The starting design is a 64-residue helical minibinder with no reliably predicted position on its target, a winged helix-turn-helix transcriptional regulator from Shimazuella. Every structure and binding outcome described here is computed, not measured.

Target sequence: MPYFDEIDGCTVENILKMISGKWKPSILYELFQRTMRFGQLQKALPTVSRQVLTTQLRELERDGLINRKVYTVMPPKVEYTISKLGKEIEPILTKVARLHDEMKWNEKK

Starting binder sequence: MSKKDKEAFKKFFKENKDFLKDDEVDDDGKYEYALAYLDENGIDVEKLNSDIDKEFKKEMKKLQ

Predicted starting complex, target first:
């Protein structure tokens, strides 16, 4: 059996790239709970710059993990929601966070 | 930013003046709506991110 072939590392890498980084897991966790506007996300993540938050949200939208809805009825607003695909990521992120807590990884540093 | 990009931006400010002057809407919300408008008009907001932020601040200052 070829050792490259069982669990395609490129497939895993692609998924991890979609959800990894300093901000994307935190953005996703906020959106698992409720629909949010940009200002609400900024308040929840006060150390991220406006430019970085914009980039992170556009990447998540492009990857299909969140939806961006523009309402032109006054007052206009832009809302972010978790997509159907993004919702399937929730148990994965929850399990990673639970594993981290169970291992007490940060305390060993 | 191109001349076309700047014209789209000026049109946004003209059409949304009341919303942009509304103190009950925070500046981050106004900014995101500006990005949505520019995006709809075919402007690459990710590539022009810094330029757009500068122009938004400039135009908001004019409204004060």

Each mutant is built on, and compared with, the running best, initially the starting design. Residues belong to the binder unless identified as the target's.

The p.Asn16Leu/p.Phe19Tyr/p.Tyr31Met mutant's predicted affinity for the target decreases. The replacements lie in helix 1 (positions 16 and 19) and helix 2 (position 31). Neither design docks convincingly, so contacts cannot explain the decline, and the mutant is discarded.

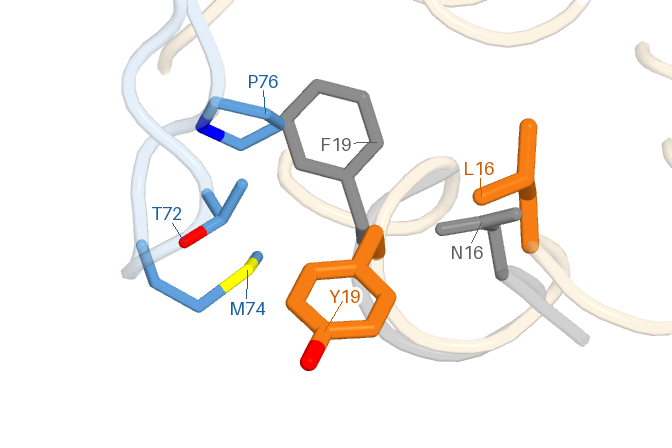
Replacements p.Phe19Tyr/p.Asn16Leu with target Thr72, Met74 and Pro76, the old binder overlaid on the new pose; in all close-ups, old side chains are gray, new ones orange and target residues blue. Only one of the repeated predictions is pictured each time, with dashes for its possible hydrogen bonds; only those that persist from model to model count as bonds in the text.

The prediction is that p.Asn49Asp weakens binding. It adds a negative charge to helix 3 with little change in shape, but the binder still finds no definite site. The starting design is kept.

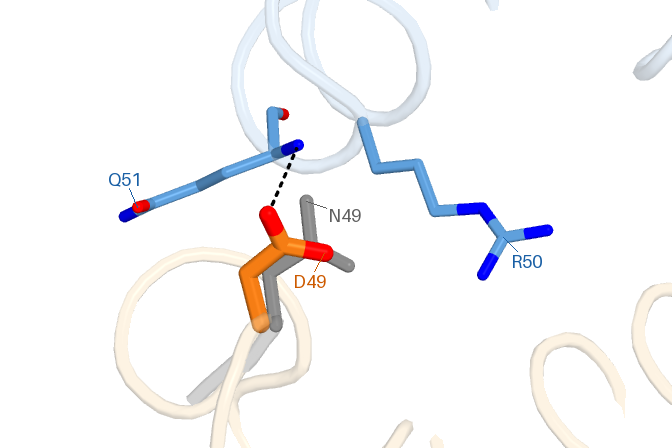
Replacement p.Asn49Asp with target Arg50 and Gln51, the old binder overlaid on the new pose.

With p.Asp26Glu/p.Asp28Arg, the modelled binder is looser than the running best. A loop acid is lengthened and a charge early in helix 2 is reversed. Placement remains too uncertain to suggest a cause, and neither replacement is retained.

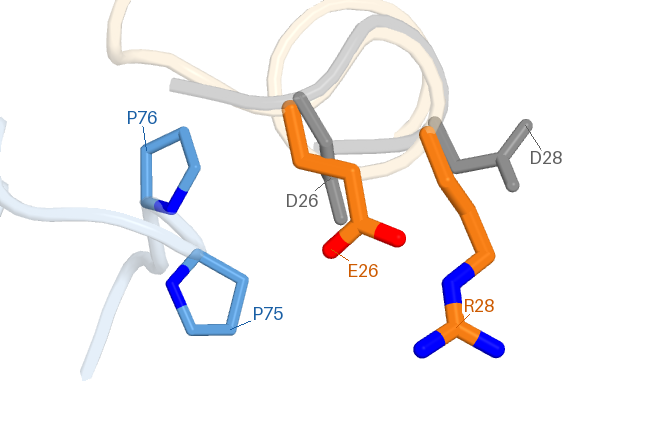
Replacements p.Asp28Arg/p.Asp26Glu with target Pro75 and Pro76, the old binder overlaid on the new pose.

The outcome of p.Glu46Asp/p.Asn49Thr is a predicted loss of target engagement. Shortening the acid in the loop before helix 3 and putting a branched polar residue in that helix yields no dependable interface to interpret. The starting design stands.

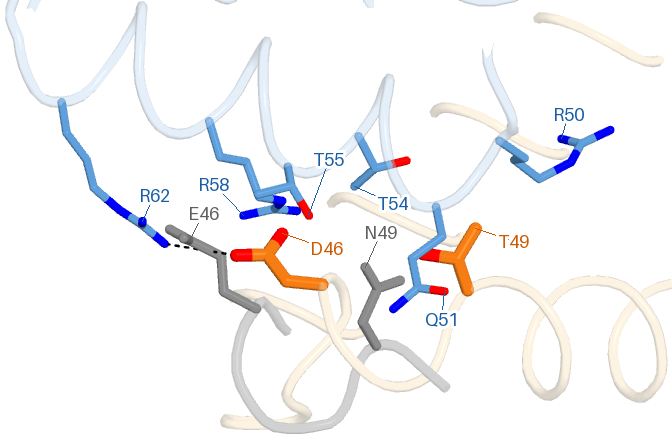
Replacements p.Glu46Asp/p.Asn49Thr with target Arg50, Gln51, Thr54, Thr55, Arg58 and Arg62.

Owing to p.Phe19Tyr/p.Tyr31Met/p.Asn49Asp, the complex is expected to weaken. This recombination of earlier replacements across all three helices again leaves the pose unresolved, and it is set aside.

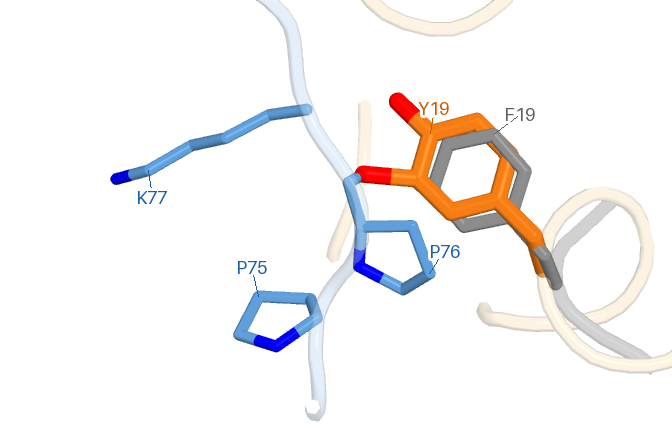
Replacement p.Phe19Tyr with target Pro75, Pro76 and Lys77, the old binder overlaid on the new pose.

The p.Gly29Asp/p.Asn49Asp mutant's predicted affinity increases greatly. The binder now has a well-defined pose. Asp29, early in helix 2, lies against target Arg37, forms a salt bridge with it and hydrogen-bonds to the backbone of target Phe38 and Gly39. Asp49 rests against target Gln51.

Unlike glycine, aspartate can both pair with arginine and accept hydrogen bonds from backbone amides. Because p.Asn49Asp alone was unfavorable, Asp29 is probably the decisive addition, although it may need Asp49 alongside it. This mutant becomes the running best.

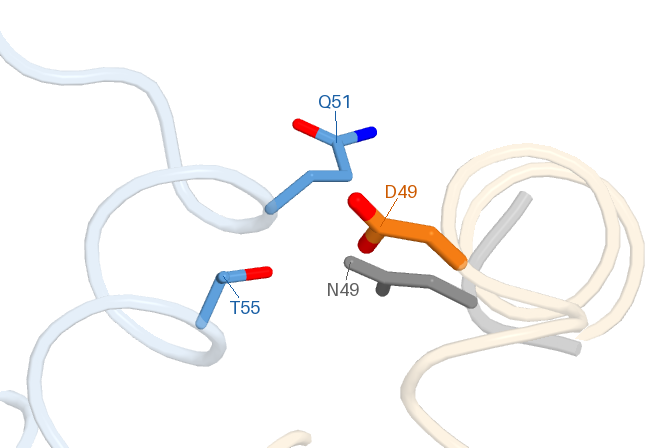
Replacement p.Asn49Asp with target Gln51 and Thr55.

The model indicates that p.Tyr31Met strengthens binding substantially. Both side chains at this helix 2 position lie against target Arg50. Leu35 now meets that arginine too, while Asp28 loses its salt bridge to it and Asp49 leaves target Gln51. Flexible methionine may fit along the arginine's hydrocarbon stem better than a rigid ring does. Met31 is carried forward; its presence in earlier losing mutants, which had no settled pose, suggests that its value depends on context.

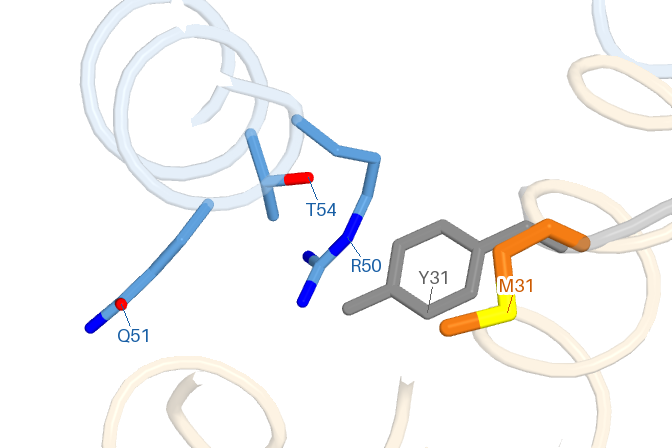
Replacement p.Tyr31Met with target Arg50, Gln51 and Thr54.

With p.Glu32Ser/p.Leu35Asp/p.Glu46Asp, the predicted binder is far looser than the running best. In helix 2, Glu32 sits against target Phe38, Val78 and Tyr80, hydrogen-bonds to that tyrosine and forms a salt bridge with target Arg68. Ser32 keeps only the Phe38 contact, and Asp29 loses its hydrogen bond to that residue's backbone.

Asp35 exchanges packing on target Arg50 for a salt bridge. Asp46 gives up an ion pair with target Arg62 for one with target Arg58 and a hydrogen bond to target Thr55. The new pairs apparently cannot offset the losses around position 32, though no replacement is isolated. The mutant is discarded.

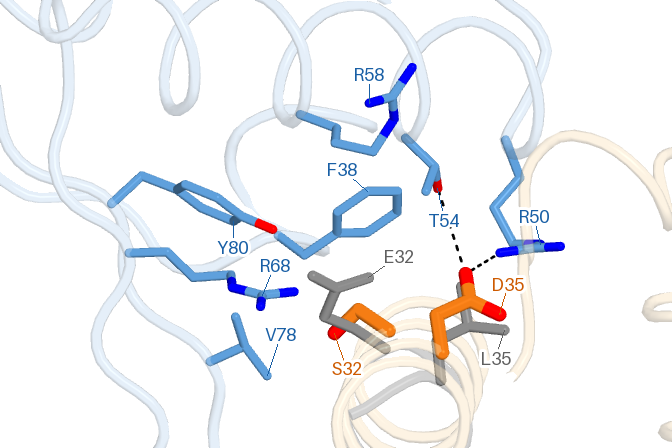
Replacements p.Glu32Ser/p.Leu35Asp with target Phe38, Arg50, Thr54, Arg58, Arg68, Val78 and Tyr80.

The outcome of p.Asp53Ser is a large loss in predicted engagement. Asp53, in helix 3, forms a salt bridge with target Arg50. Neutral serine cannot do so, and the binder as a whole no longer docks reliably. Since nothing else is replaced, this ion pair is likely an anchor. Asp53 stays.

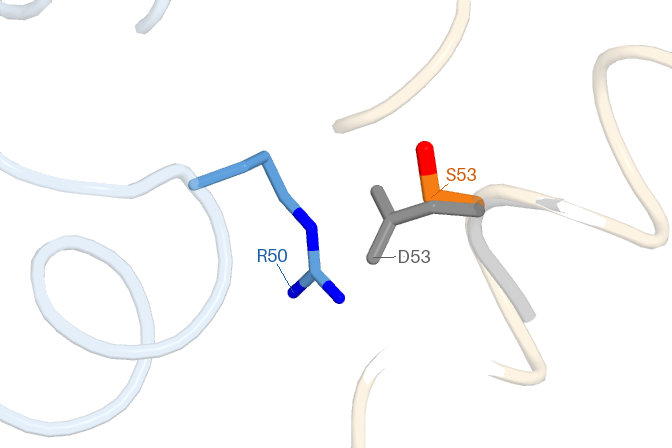
Replacement p.Asp53Ser with target Arg50, the mutant overlaid on the earlier design's pose.

Owing to p.Tyr33Met/p.Ala36Arg/p.Val45Phe, the modelled complex weakens sharply. In helix 2, Tyr33 covers target Val70 and Pro76, and Ala36 meets the same valine. In the mutant the pose shifts: Met33 lies on target Val78, and Arg36 reaches target Thr54, Arg58 and Arg68. Arg36 pairs with target Glu61 but brings its positive charge close to that of target Arg68.

Phe45, in the loop, contacts target Gln51 and Thr54, whereas valine only grazes target Arg58. Despite other new packing, the Asp26 and Asp39 salt bridges to target Lys43 and Arg68, respectively, disappear, as does Asp29's packing on target Arg37. Repulsion and displacement may both contribute. None of these replacements is kept.

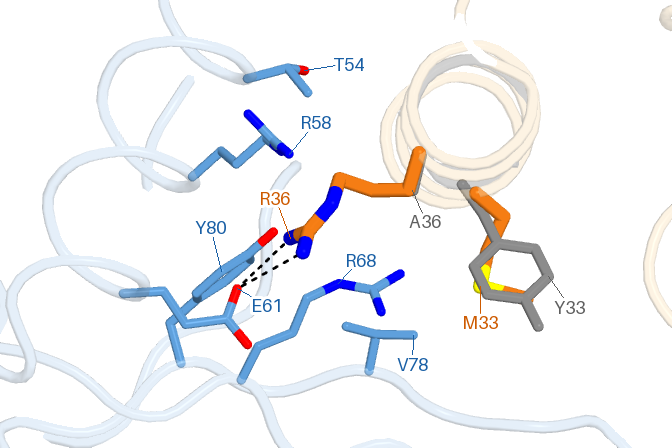
Replacements p.Ala36Arg/p.Tyr33Met with target Thr54, Arg58, Glu61, Arg68, Val78 and Tyr80, the old binder overlaid on the new pose.

The p.Ala8Ile/p.Glu46Ile mutant's computed affinity increases. Position 8, in helix 1, makes no lasting target contact before or after. Ile46 preserves the loop's packing on target Arg58 but forfeits the salt bridge to target Arg62, which thus seems dispensable.

Elsewhere, Asp49 gains a salt bridge with target Arg50 and a hydrogen bond to target Gln51, Asp28 meets target Phe38, and Leu35 draws back from target Arg50. The benefit may come from this adjusted fit, and cannot be assigned to either isoleucine. Both enter the running best.

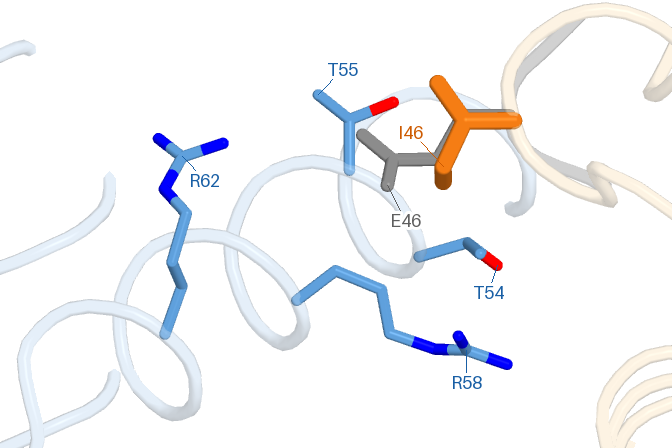
Replacement p.Glu46Ile with target Thr54, Thr55, Arg58 and Arg62.

The prediction is that p.Asp49Ser/p.Ser50Lys weakens binding greatly. In helix 3, Ser49 offers only a hydrogen bond to target Arg50, replacing the aspartate's salt bridge there and its contacts with target Gln51. Lys50 has no stable partner, where serine brushed that glutamine. New contacts from Ile46 to target Thr54 and Thr55, and from Asp53 to target Gln51, do not compensate. Removing an acid and adding a base plausibly both suit this basic patch poorly. The mutant is dropped.

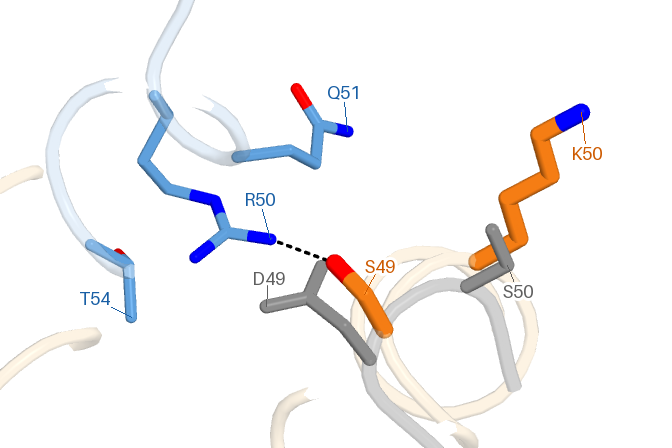
Replacements p.Asp49Ser/p.Ser50Lys with target Arg50, Gln51 and Thr54.

With p.Glu32Arg/p.Tyr33Arg, the computed binder is much looser than the running best. No reliable pose survives. The replacements remove Glu32's network around target Tyr80 and Tyr33's packing on target Val70 and Pro76. They also put positive charge where an acid had paired with target Arg68, so repulsion is a likely factor. The running best is unchanged.

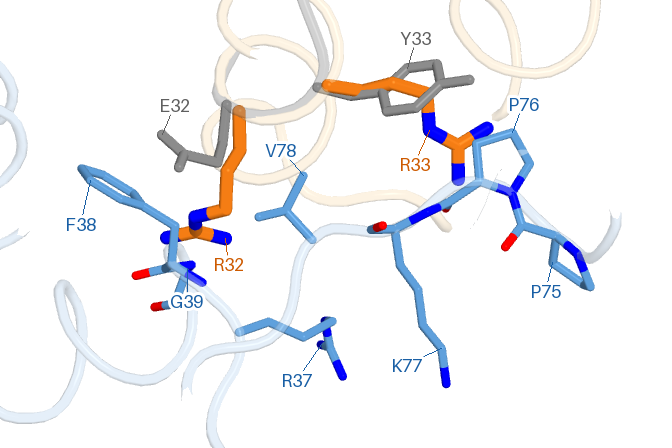
Replacements p.Glu32Arg/p.Tyr33Arg with target Arg37, Phe38, Gly39, Pro75, Pro76, Lys77 and Val78, the mutant overlaid on the earlier design's pose.

The outcome of p.Phe19Met/p.Ala36Trp is a large predicted loss of engagement. Met19 touches target Pro76 as phenylalanine does, and Trp36 keeps target Val70 while also reaching target Thr72. These contacts do not explain the decline. Methionine may cover the proline less well than an aromatic ring, or tryptophan may fit awkwardly. Neither is retained.

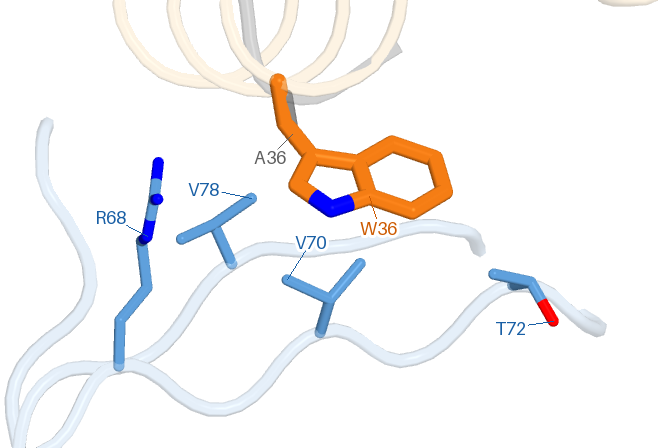
Replacement p.Ala36Trp with target Arg68, Val70, Thr72 and Val78.

Owing to p.Phe19Tyr/p.Glu32Asp/p.Asp39Glu, the complex is predicted to strengthen. Tyr19 keeps an aromatic ring on target Pro76. Asp32 retains the contacts with target Phe38, Val78 and Tyr80, including the hydrogen bond, but its salt bridge moves from target Arg68 to Arg58.

Further along helix 2, Glu39 preserves the ion pairs with both arginines and adds packing on target Arg58, while Tyr33 gains contact with target Val78. The adjusted acid lengths may suit the arginines' spacing, although the contributions cannot be separated. All three replacements are carried forward.

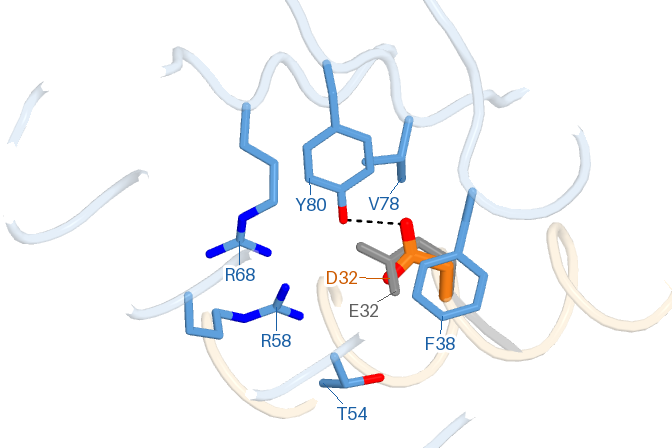
Replacement p.Glu32Asp with target Phe38, Thr54, Arg58, Arg68, Val78 and Tyr80.

The p.Leu35Phe/p.Ala36Phe mutant's predicted affinity is essentially maintained. Phe35 settles on target Thr54, which leucine only skims, and Phe36 meets target Val70 as alanine does. However, Asp32 loses contact with target Val78, and Asp49 loses its hydrogen bond to target Gln51. Gains and losses may cancel, and bulk alone is evidently tolerable at position 36. The running best stands.

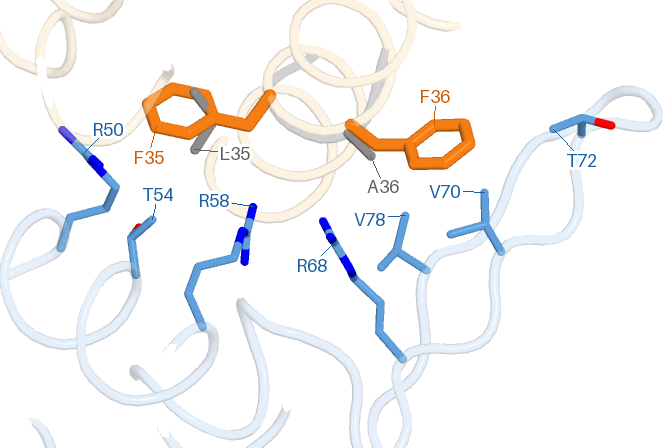
Replacements p.Ala36Phe/p.Leu35Phe with target Arg50, Thr54, Arg58, Arg68, Val70, Thr72 and Val78.

The model indicates that p.Tyr19Met/p.Asp32Val weakens binding severely. The pose becomes indeterminate. Valine can neither hydrogen-bond to target Tyr80 nor pair with target Arg58, and methionine removes the ring from target Pro76. Met19 and the loss of the position 32 acid each appeared in earlier steep declines, so either could be responsible. The mutant is discarded.

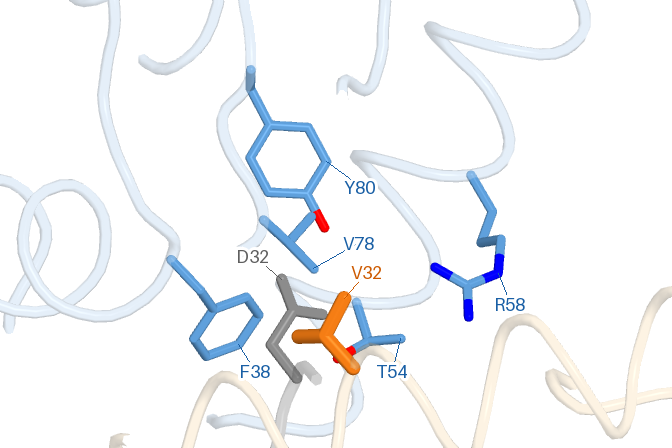
Replacement p.Asp32Val with target Phe38, Thr54, Arg58, Val78 and Tyr80.

With p.Val45Gln, the modelled binder is looser than the running best. Valine in this loop only grazes target Arg58, and glutamine merely brushes target Arg50, Thr54 and Arg58. Asp49 loses its salt bridge to target Arg50 and its hydrogen bond to target Gln51, which Asp53 picks up. The longer polar side chain appears to disturb helix 3's contacts while adding little itself. Val45 stays.

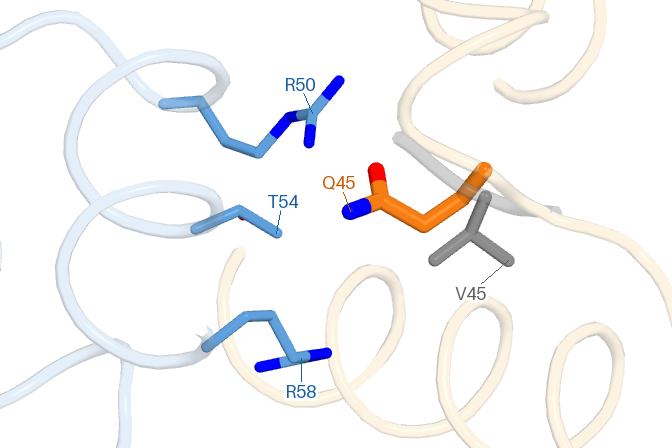
Replacement p.Val45Gln with target Arg50, Thr54 and Arg58.

The best design overall carries p.Ala8Ile/p.Phe19Tyr/p.Gly29Asp/p.Tyr31Met/p.Glu32Asp/p.Asp39Glu/p.Glu46Ile/p.Asn49Asp. It has a confidently modelled interface and is predicted to bind far better than the starting design.

Final binder sequence: MSKKDKEIFKKFFKENKDYLKDDEVDDDDKMDYALAYLEENGIDVIKLDSDIDKEFKKEMKKLQ

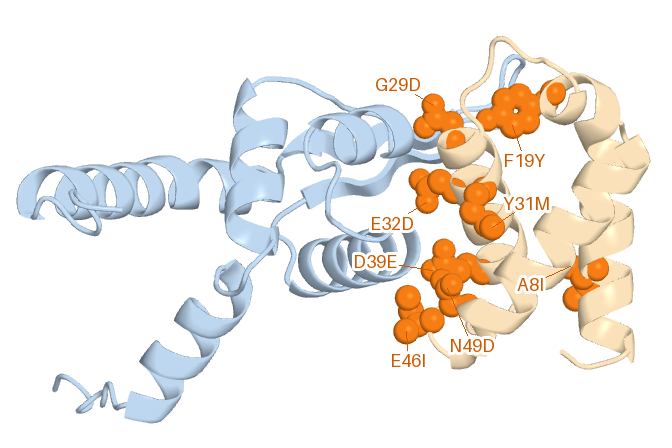
The whole final complex, with the target in pale blue, the binder in pale orange and side chains that differ from the start as orange spheres.

For this target, the predictions favor well-placed acids, chiefly along helices 2 and 3, facing an arginine-rich surface. Asp29 engages target Arg37 and the adjacent backbone. Position 32 suits aspartate or glutamate, able to hydrogen-bond to target Tyr80 while pairing with an arginine. Glu39 spans target Arg58 and Arg68, Asp49 and Asp53 converge on target Arg50, and the loop residue Asp26 pairs with target Lys43. The most direct evidence is for Asp53, which was replaced on its own.

Around these charges, the models favor nonpolar packing: methionine at 31 against target Arg50, isoleucine at 46 against target Arg58, an aromatic ring at 19 on target Pro76, and tyrosine at 33 over target Val70, Pro76 and Val78. Alanine suffices at 36.

The predictions disfavor removing the acid at 53 and placing glutamine at 45. On the less direct evidence of combined replacements, they also disfavor losing the acid at 32 or 49, adding positive charge at 32, 33, 36 or 50, and pairing methionine at 19 with tryptophan at 36. A new contact is of little predicted value if it costs the established ones.